User: The target is bacterial D-alanine--poly(phosphoribitol) ligase subunit 2.

Target sequence: MTQLDRTYSQISEFVSRAFPLAKQREIGPDDSLFDNGIIDSMGTLEVIQFLEDEFGIEVSDEEMVDDHFESINRIARLVNSKLPDGLRDGQ

Starting nanobody, numbered sequentially along the chain: QVQLQESGGGLVQAGGSLRLSCAASGSVISINAVTWYRQAPGKQREWVATMFPSGVTQYASSVEGRFTLSRDNAKNTVYLQMNSLKPEDTAVYYCNLKRRGTDYWGQGTQVTVSS

A model of the two together, with the target as the first chain:
């Protein structure tokens, strides 16, 4: 099981818990969270708080307005990009 | 801003144990990931282990099962228990913490494992 897989699972679990519509609509890894009405700008801030609390990372203002939060996979890739080099997925 | 100090290194026989400490100058280890790296002479710095704020730990495959992270939030200290040490574990060990875009490093502690 890769670190990216672990990161994805943690985020997916949080999204399902915090935004029950994600579970109801069976949101997949690449499905748009915004287009499916799962999160809005307030929901994005909730996701960011979770990421900072869980992984100890920091999300910049630029990253907040990018499409990093479009899907669970995109969020997972953002988190992984901030992890220590040897821990990052892909090696 | 943040100061990190490693301690606990030394000379030990193969198969032996050491416990490294990374003490922080503030209450930062509970809200930031704390990572151990090591670097042997002439080699690239190698990731060893990370403790996330949640308490989740991850280890490099070369040390998994032999090294264990723990922490004491009241003392602002992360520990790396190193068991079944091998000569290839010989390196300077550094703790690292990234906070608000800045990497903070300790000065390192030498671990030497003799055969």
């Amino acid at each position: 099981m890769t670190q990216l897989d672990r990161t994805y699972s943690q985020i997916s679990e949080f999204v399902s818990r915090a935004f029950p519509l994600a579970k109801q609509r069976e949101i997949g890894p690449d499905d748009s969270l915004f287009d499916n009405g799962i999160i809005d700008s307030m929901g994005t801030l909730e996701v960011i708080q979770f990421l900072e609390d869980e992984f100890g990372i920091e999300v910049s203002d630029e990253e907040m307005v990018d499409d990093h939060f479009e899907s669970i996979n995109r969020i997972a890739r953002l988190v992984n990009s901030k992890l220590p080099d040897g821990l990052r997925d892909g090696q | 801003q943040v100061q990190l100090q490693e301690s606990g290194g030394g000379l030990v026989q193969a198969g032996g144990s050491l416990r490294l400490s990374c003490a922080a100058s503030g209450s930062v280890i509970s809200i930031n990931a704390v990572t151990w790296y090591r670097q042997a002479p002439g080699k690239q710095r190698e990731w060893v282990a990370t403790m996330f704020p949640s308490g989740v730990t991850q280890y490099a495959s070369s040390v998994e099962g032999r090294f264990t992270l723990s922490r004491d939030n009241a003392k602002n200290t992360v520990y790396l228990q190193m068991n079944s040490l091998k000569p290839e574990d010989t390196a300077v060990y550094y703790c690292n913490l990234k906070r608000r875009g800045t990497d903070y490093w300790g000065q390192g502690t030498q671990v030497t494992v003799s055969s």

All structures here are computed, so every binding effect is a prediction rather than a measurement.

How do Thr35Ser, Arg100Gly and Gly101Leu alter the interaction?

Expert: The predicted interaction is diminished. In the starting binder, Thr35 in CDR1 rests on target Pro84, while CDR3 residues 100 and 101 make backbone hydrogen bonds to target Glu58. The variant has no reliable pose; moving the flexible glycine may disturb that backbone.

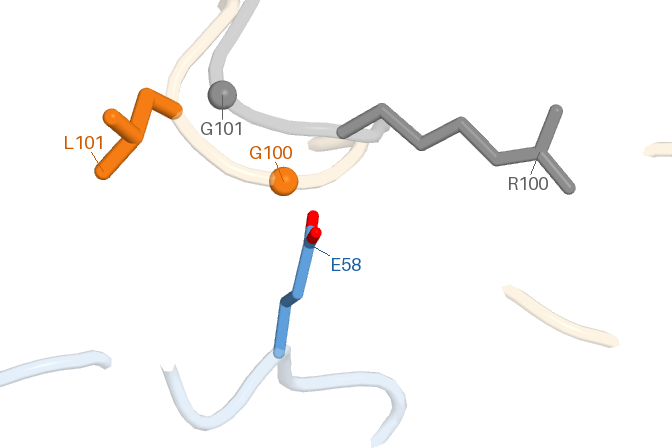
Arg100Gly and Gly101Leu near target Glu58, with old side chains gray, new ones orange and target residues blue. Here and below, any dashes link polar atoms that lie close in one sampled model; a bond that most other predictions lack is treated as absent in the text.

User: Does Val28Ala with Gln58Asp improve on the starting design?

Expert: No, predicted binding declines sharply, with no dependable pose. Binder Val28 has no steady contact, but Gln58 in CDR2 lies against target Leu87, which a shorter, charged aspartate may suit poorly.

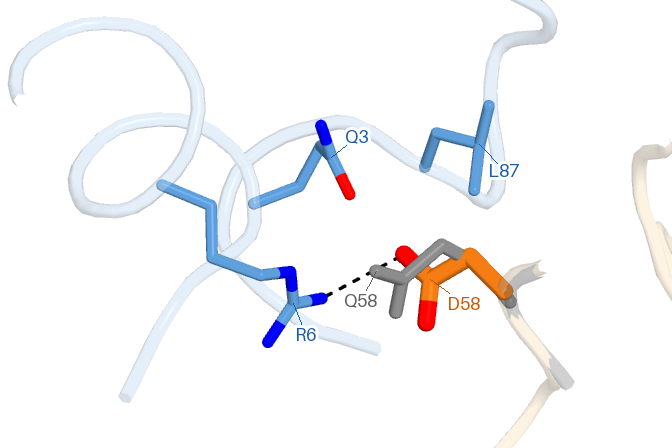
Gln58Asp with target Gln3, Arg6 and Leu87.

User: Do Ala33Leu, Val34Ile and Lys98Val improve, impair or maintain binding?

Expert: They likely improve it greatly, and this becomes the running best. In CDR1, Ala33 only grazes target Phe55 and Gly56, whereas the larger leucine packs against target Pro84. Binder Gln58 also gains a hydrogen bond to target Arg6. Added hydrophobic contact plausibly helps, though positions 34 and 98 could contribute without steadily touching the target.

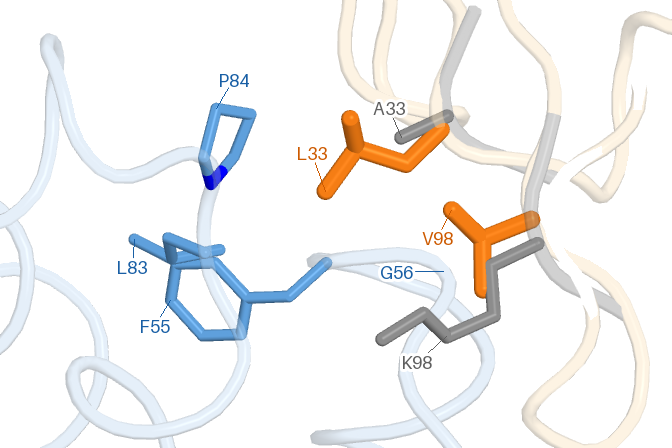
Ala33Leu and Lys98Val with target Phe55, Gly56, Leu83 and Pro84.

User: What do Pro53Arg, Gln58Glu and Arg100Tyr do to affinity?

Expert: Predicted affinity decreases greatly, and no convincing pose emerges. The changes disturb three contacts at once: binder Pro53 with target Phe55 and Gly56, Gln58 with target Arg6 and Leu87, and Arg100 with target Glu58. None can be singled out.

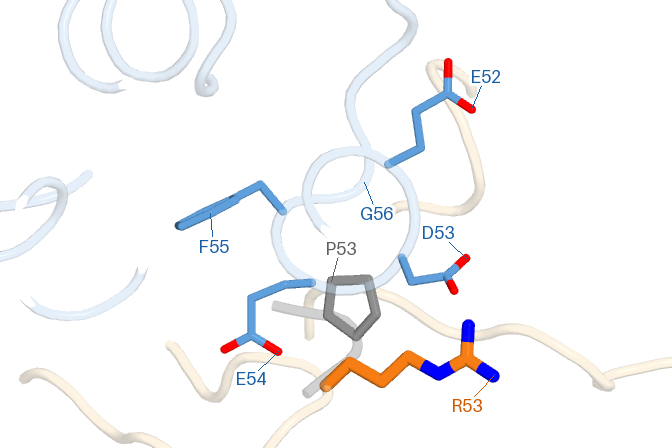
Pro53Arg with target Glu52 through Gly56.

User: Would swapping in Pro53Leu and Gln58Tyr give a better binder?

Expert: No, a large predicted setback. The pose shifts: binder Leu53 meets target Asp53 instead of Phe55 and Gly56, and Tyr58 lies on target Arg6 and Gln10 without glutamine's hydrogen bond. Binder Asn32 bonds to the target backbone and Leu33 moves onto target Phe55, but packing on Pro84 is lost. Leucine may be a poor partner for an acid.

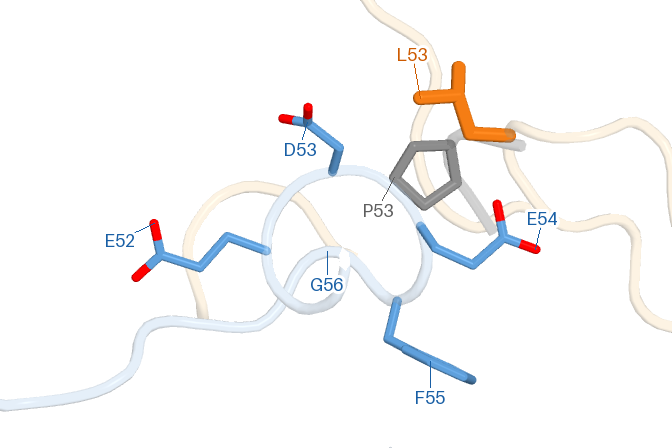
Pro53Leu with target Glu52 through Gly56.

User: How do Leu33Val and Gly101Tyr alter the interaction?

Expert: It is much diminished in the prediction, with no trustworthy pose. Valine may be too short to reach target Pro84 as leucine does, and tyrosine adds bulk where binder Gly101 just brushes target Glu58.

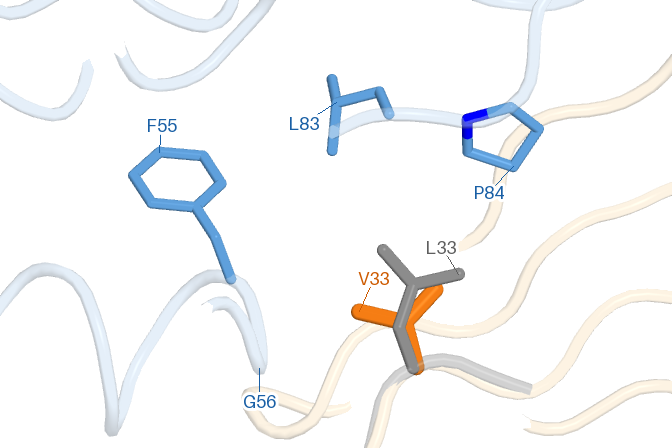
Leu33Val laid onto the earlier pose, with target Phe55, Gly56, Leu83 and Pro84.

User: Is binding improved with Phe52Val and Ser54Ile?

Expert: No, computed binding declines steeply and the pose is uncertain. In CDR2, Phe52 covers target Phe55, Leu83 and Leu87, and Ser54 hydrogen-bonds to target Glu54. Valine offers less hydrophobic surface, and isoleucine has no hydroxyl.

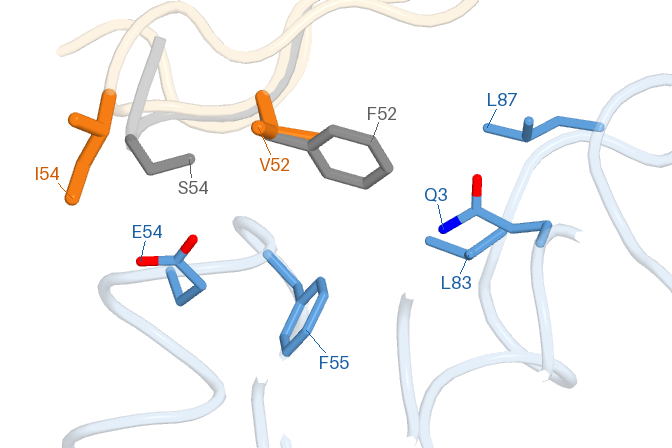
Phe52Val and Ser54Ile laid onto the earlier pose, with target Glu54, Phe55, Leu83 and Leu87.

User: What is your estimate for Leu33Ile, Ser54Asn and Arg100Gly?

Expert: They likely impair binding severely, and no firm pose results. Isoleucine branches closer to the backbone than leucine and may fit target Pro84 differently. Asparagine may miss serine's bond to target Glu54, and glycine removes the side chain beside target Glu58.

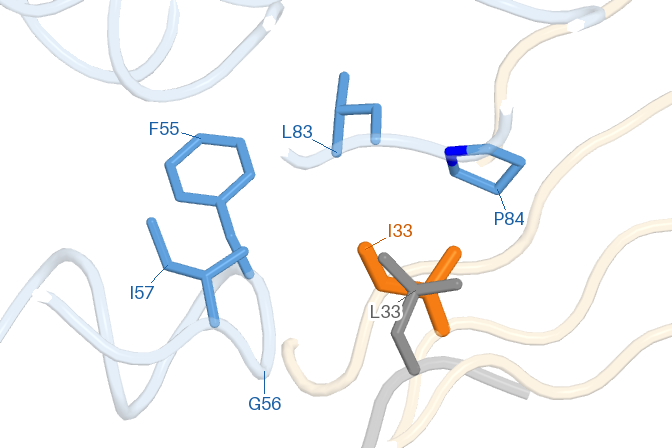
Leu33Ile with target Phe55, Gly56, Leu83 and Pro84.

User: How do Phe52Val, Pro53Arg and Arg100Asn affect affinity?

Expert: Expected affinity falls sharply, without a reliable pose. Binder Phe52 and Pro53 both rest on target Phe55, so replacing them may undo that hydrophobic contact. Asparagine also shortens the side chain lying against target Glu58.

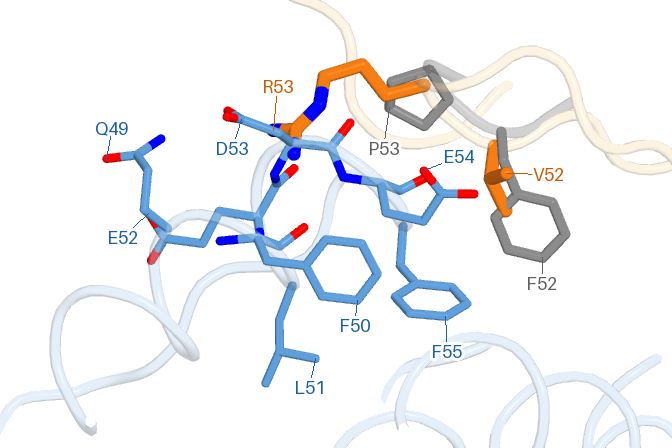
Phe52Val and Pro53Arg laid onto the earlier pose, with target Gln49 through Phe55.

User: Would Ile31Leu, Leu33Tyr and Ser54Thr be a step forward?

Expert: No, a major predicted setback, with no settled pose. Binder Ile31 only skims target Gly56. Tyrosine may be too bulky beside target Pro84, and threonine keeps a hydroxyl for target Glu54 but adds a methyl that could crowd it.

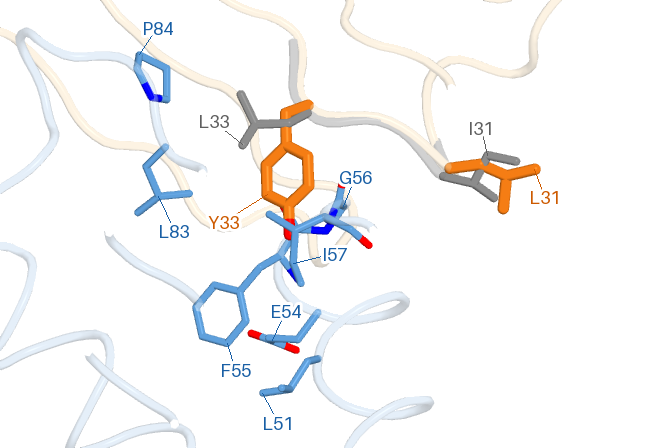
Leu33Tyr and Ile31Leu laid onto the earlier pose, with target Phe55, Gly56 and Pro84.

User: What happens to the interaction with Phe52Leu and Ser54His?

Expert: The modelled interaction is greatly diminished, and no pose is credible. Leucine stays hydrophobic but lacks the flat ring that meets target Phe55, Leu83 and Leu87. Histidine is much larger than the serine bonded to target Glu54.

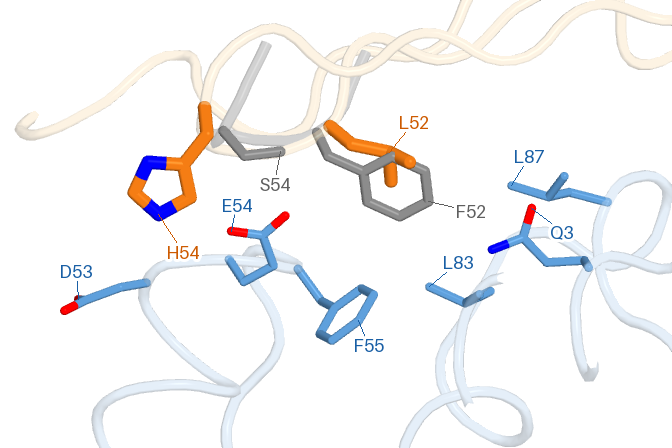
Phe52Leu and Ser54His laid onto the earlier pose, with target Glu54, Phe55, Leu83 and Leu87.

User: Do Leu33Met, Phe52Gln and Pro53Leu beat the running best?

Expert: No, predicted binding declines heavily, with no dependable pose. All three original residues pack against the target, around Pro84 and Phe55. Polar glutamine seems ill suited to that hydrophobic patch, though the other changes may share the blame.

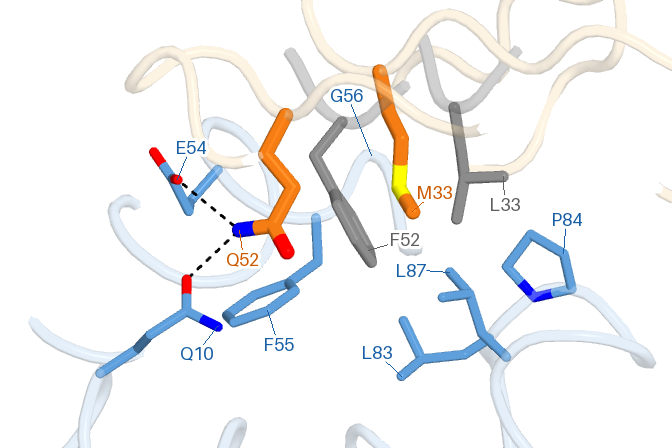
Phe52Gln and Leu33Met with target Phe55, Leu83, Pro84 and Leu87.

User: Do Ile29Leu, Gln58Tyr and Asp103Gly help or hurt?

Expert: They likely impair binding. Binder Tyr58 keeps glutamine's hydrogen bond to target Arg6 and its packing on Arg6 and Leu87, and framework Trp47 gains contact with target Gln91. Binder positions 29 and 103 have no steady contact either way, so the contacts don't explain the decline.

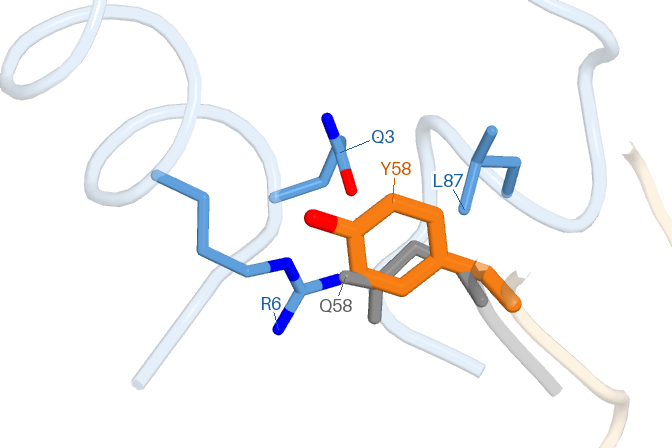
Gln58Tyr with target Gln3, Arg6 and Leu87.

User: What is the effect of Ser54Tyr, Val56Tyr and Arg100Leu on affinity?

Expert: Computed affinity decreases markedly, and the pose is unresolved. Two large rings enter CDR2, one replacing the serine bonded to target Glu54, the other a valine with no steady contact. Crowding is plausible, and leucine also removes a positive charge near target Glu58.

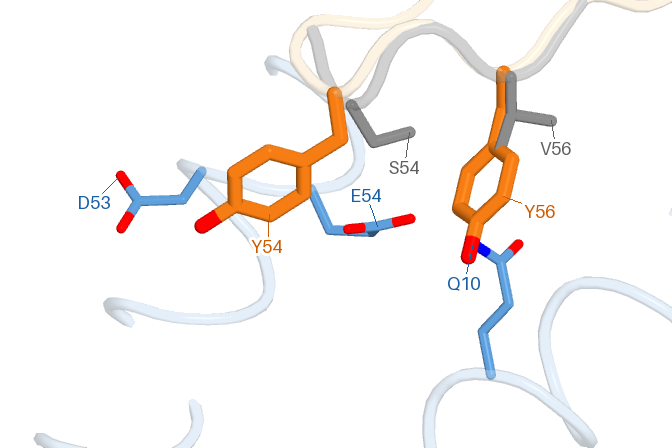
Ser54Tyr and Val56Tyr laid onto the earlier pose, with target Gln10, Asp53 and Glu54.

User: Would switching to Phe52Tyr and Ser54Arg be an improvement?

Expert: No, a large predicted setback, even though binder Arg54 forms a salt bridge with target Glu54. The pose shifts, Tyr52 keeps target Phe55 but loses Leu83 and Leu87, and binder Gln58 leaves target Arg6. The new charge pair apparently cannot repay those losses.

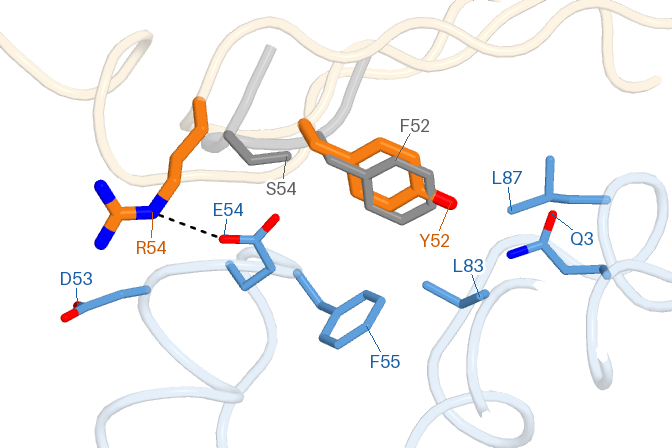
Phe52Tyr and Ser54Arg with target Glu54, Phe55, Leu83 and Leu87.

User: How do Pro53Gly and Gln58Glu alter the interaction?

Expert: The predicted interaction is greatly enhanced, making this the running best. Binder Gly53 trades proline's packing for a backbone-to-backbone hydrogen bond with target Glu54; glycine has the flexibility and amide hydrogen that proline lacks. Binder Glu58 trades target Arg6 and Leu87 for a salt bridge with Arg88.

The pose shifts, moving binder Leu33 from target Pro84 to Phe55 and bringing Asn32 against target Asp53 and Gly56. Gln58Glu fared badly alongside Pro53Arg and Arg100Tyr, so its value may depend on its partners.

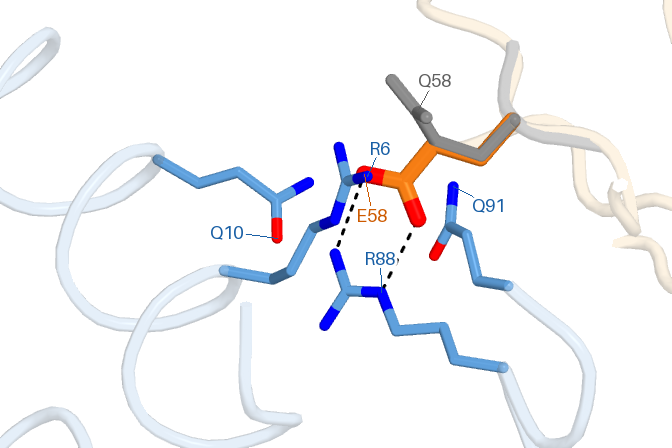
Gln58Glu with target Arg6, Gln10, Arg88 and Gln91, the old binder laid onto the new pose.

User: Do Val28Asn and Val56Ala improve on the running best?

Expert: No, predicted binding is on a par, so neither is kept. Binder position 28 makes no steady contact, and position 56 only grazes target Glu54 as either valine or alanine, suggesting that both contribute little.

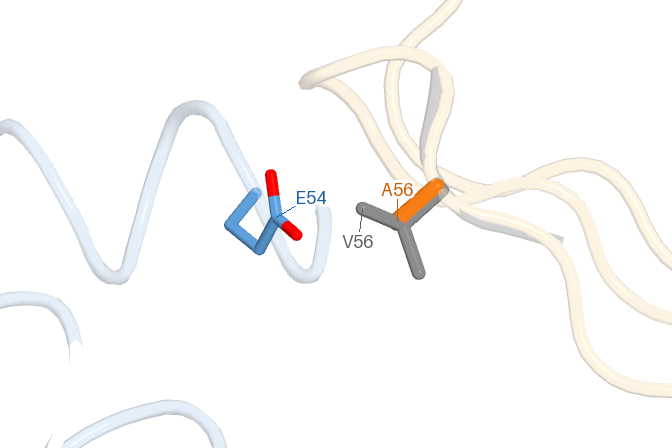
Val56Ala with target Glu54.

User: What do you expect from Asn32Tyr, Thr102Val and Asp103Gly?

Expert: They likely improve binding, and become the running best. Binder Asn32 gives up its hydrogen bond to the target Asp53 backbone and its contact with Gly56, and none of the new residues steadily touches the target. However, binder Arg99 gains a salt bridge with target Asp53. The benefit may be indirect, and Asp103Gly also appeared in a poorer variant, so credit stays with the group.

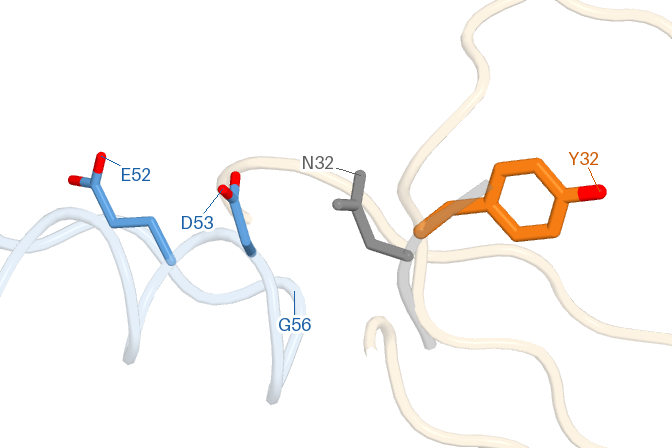
Asn32Tyr with target Glu52, Asp53 and Gly56.

User: How do Phe52Leu, Val98Ser and Arg100Asn affect affinity?

Expert: Predicted affinity decreases greatly. Binder Leu52 keeps target Gln10, Glu54 and Phe55 but loses Arg88, and Ser98 only brushes target Gly56, where valine packs. Binder Asn100 keeps the backbone bond to Gly56 and adds one to target Glu58, but the salt bridges to target Arg88 and Asp53 vanish, probably outweighing that gain.

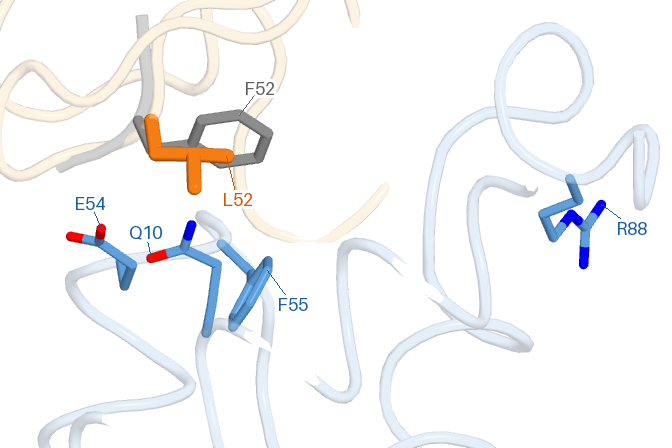
Phe52Leu with target Gln10, Glu54, Phe55 and Arg88.

User: Which design is best overall, and what does this target want?

Expert: The best carries Asn32Tyr, Ala33Leu, Val34Ile, Pro53Gly, Gln58Glu, Lys98Val, Thr102Val and Asp103Gly. It is predicted to bind far better than the start, with a confidently modelled interface.

Final sequence: QVQLQESGGGLVQAGGSLRLSCAASGSVISIYLITWYRQAPGKQREWVATMFGSGVTEYASSVEGRFTLSRDNAKNTVYLQMNSLKPEDTAVYYCNLVRRGVGYWGQGTQVTVSS

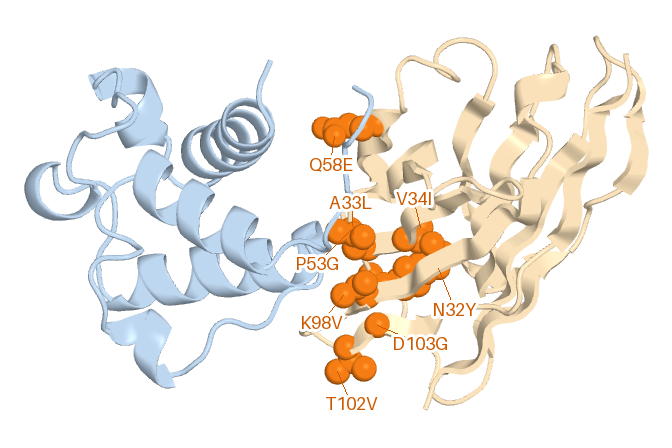
The final complex, target pale blue and binder pale orange, with side chains that differ from the start as orange spheres.

The predictions favor a binder that grips the target's helix end and adjoining loop, from Asp53 to Gly56. Binder Phe52 and Leu33 supply hydrophobic cover for target Phe55, while small Gly53 and Ser54 hydrogen-bond to target Glu54. In CDR3, Val98 packs against target Gly56, and the backbones of Arg100 and Gly101 bond to it.

Complementary charges flank this core: binder Arg99 pairs with target Asp53, and binder Glu58 with target Arg6 and Arg88. Framework Trp47 and Ser61 hold the target's tail, from Leu87 to Gln91.

The predictions disfavor larger residues at binder position 54, leucine or arginine at 53, and replacing Phe52, Leu33 or Arg100. Every such variant fares worse, though each carries other changes too, so these are patterns rather than isolated effects.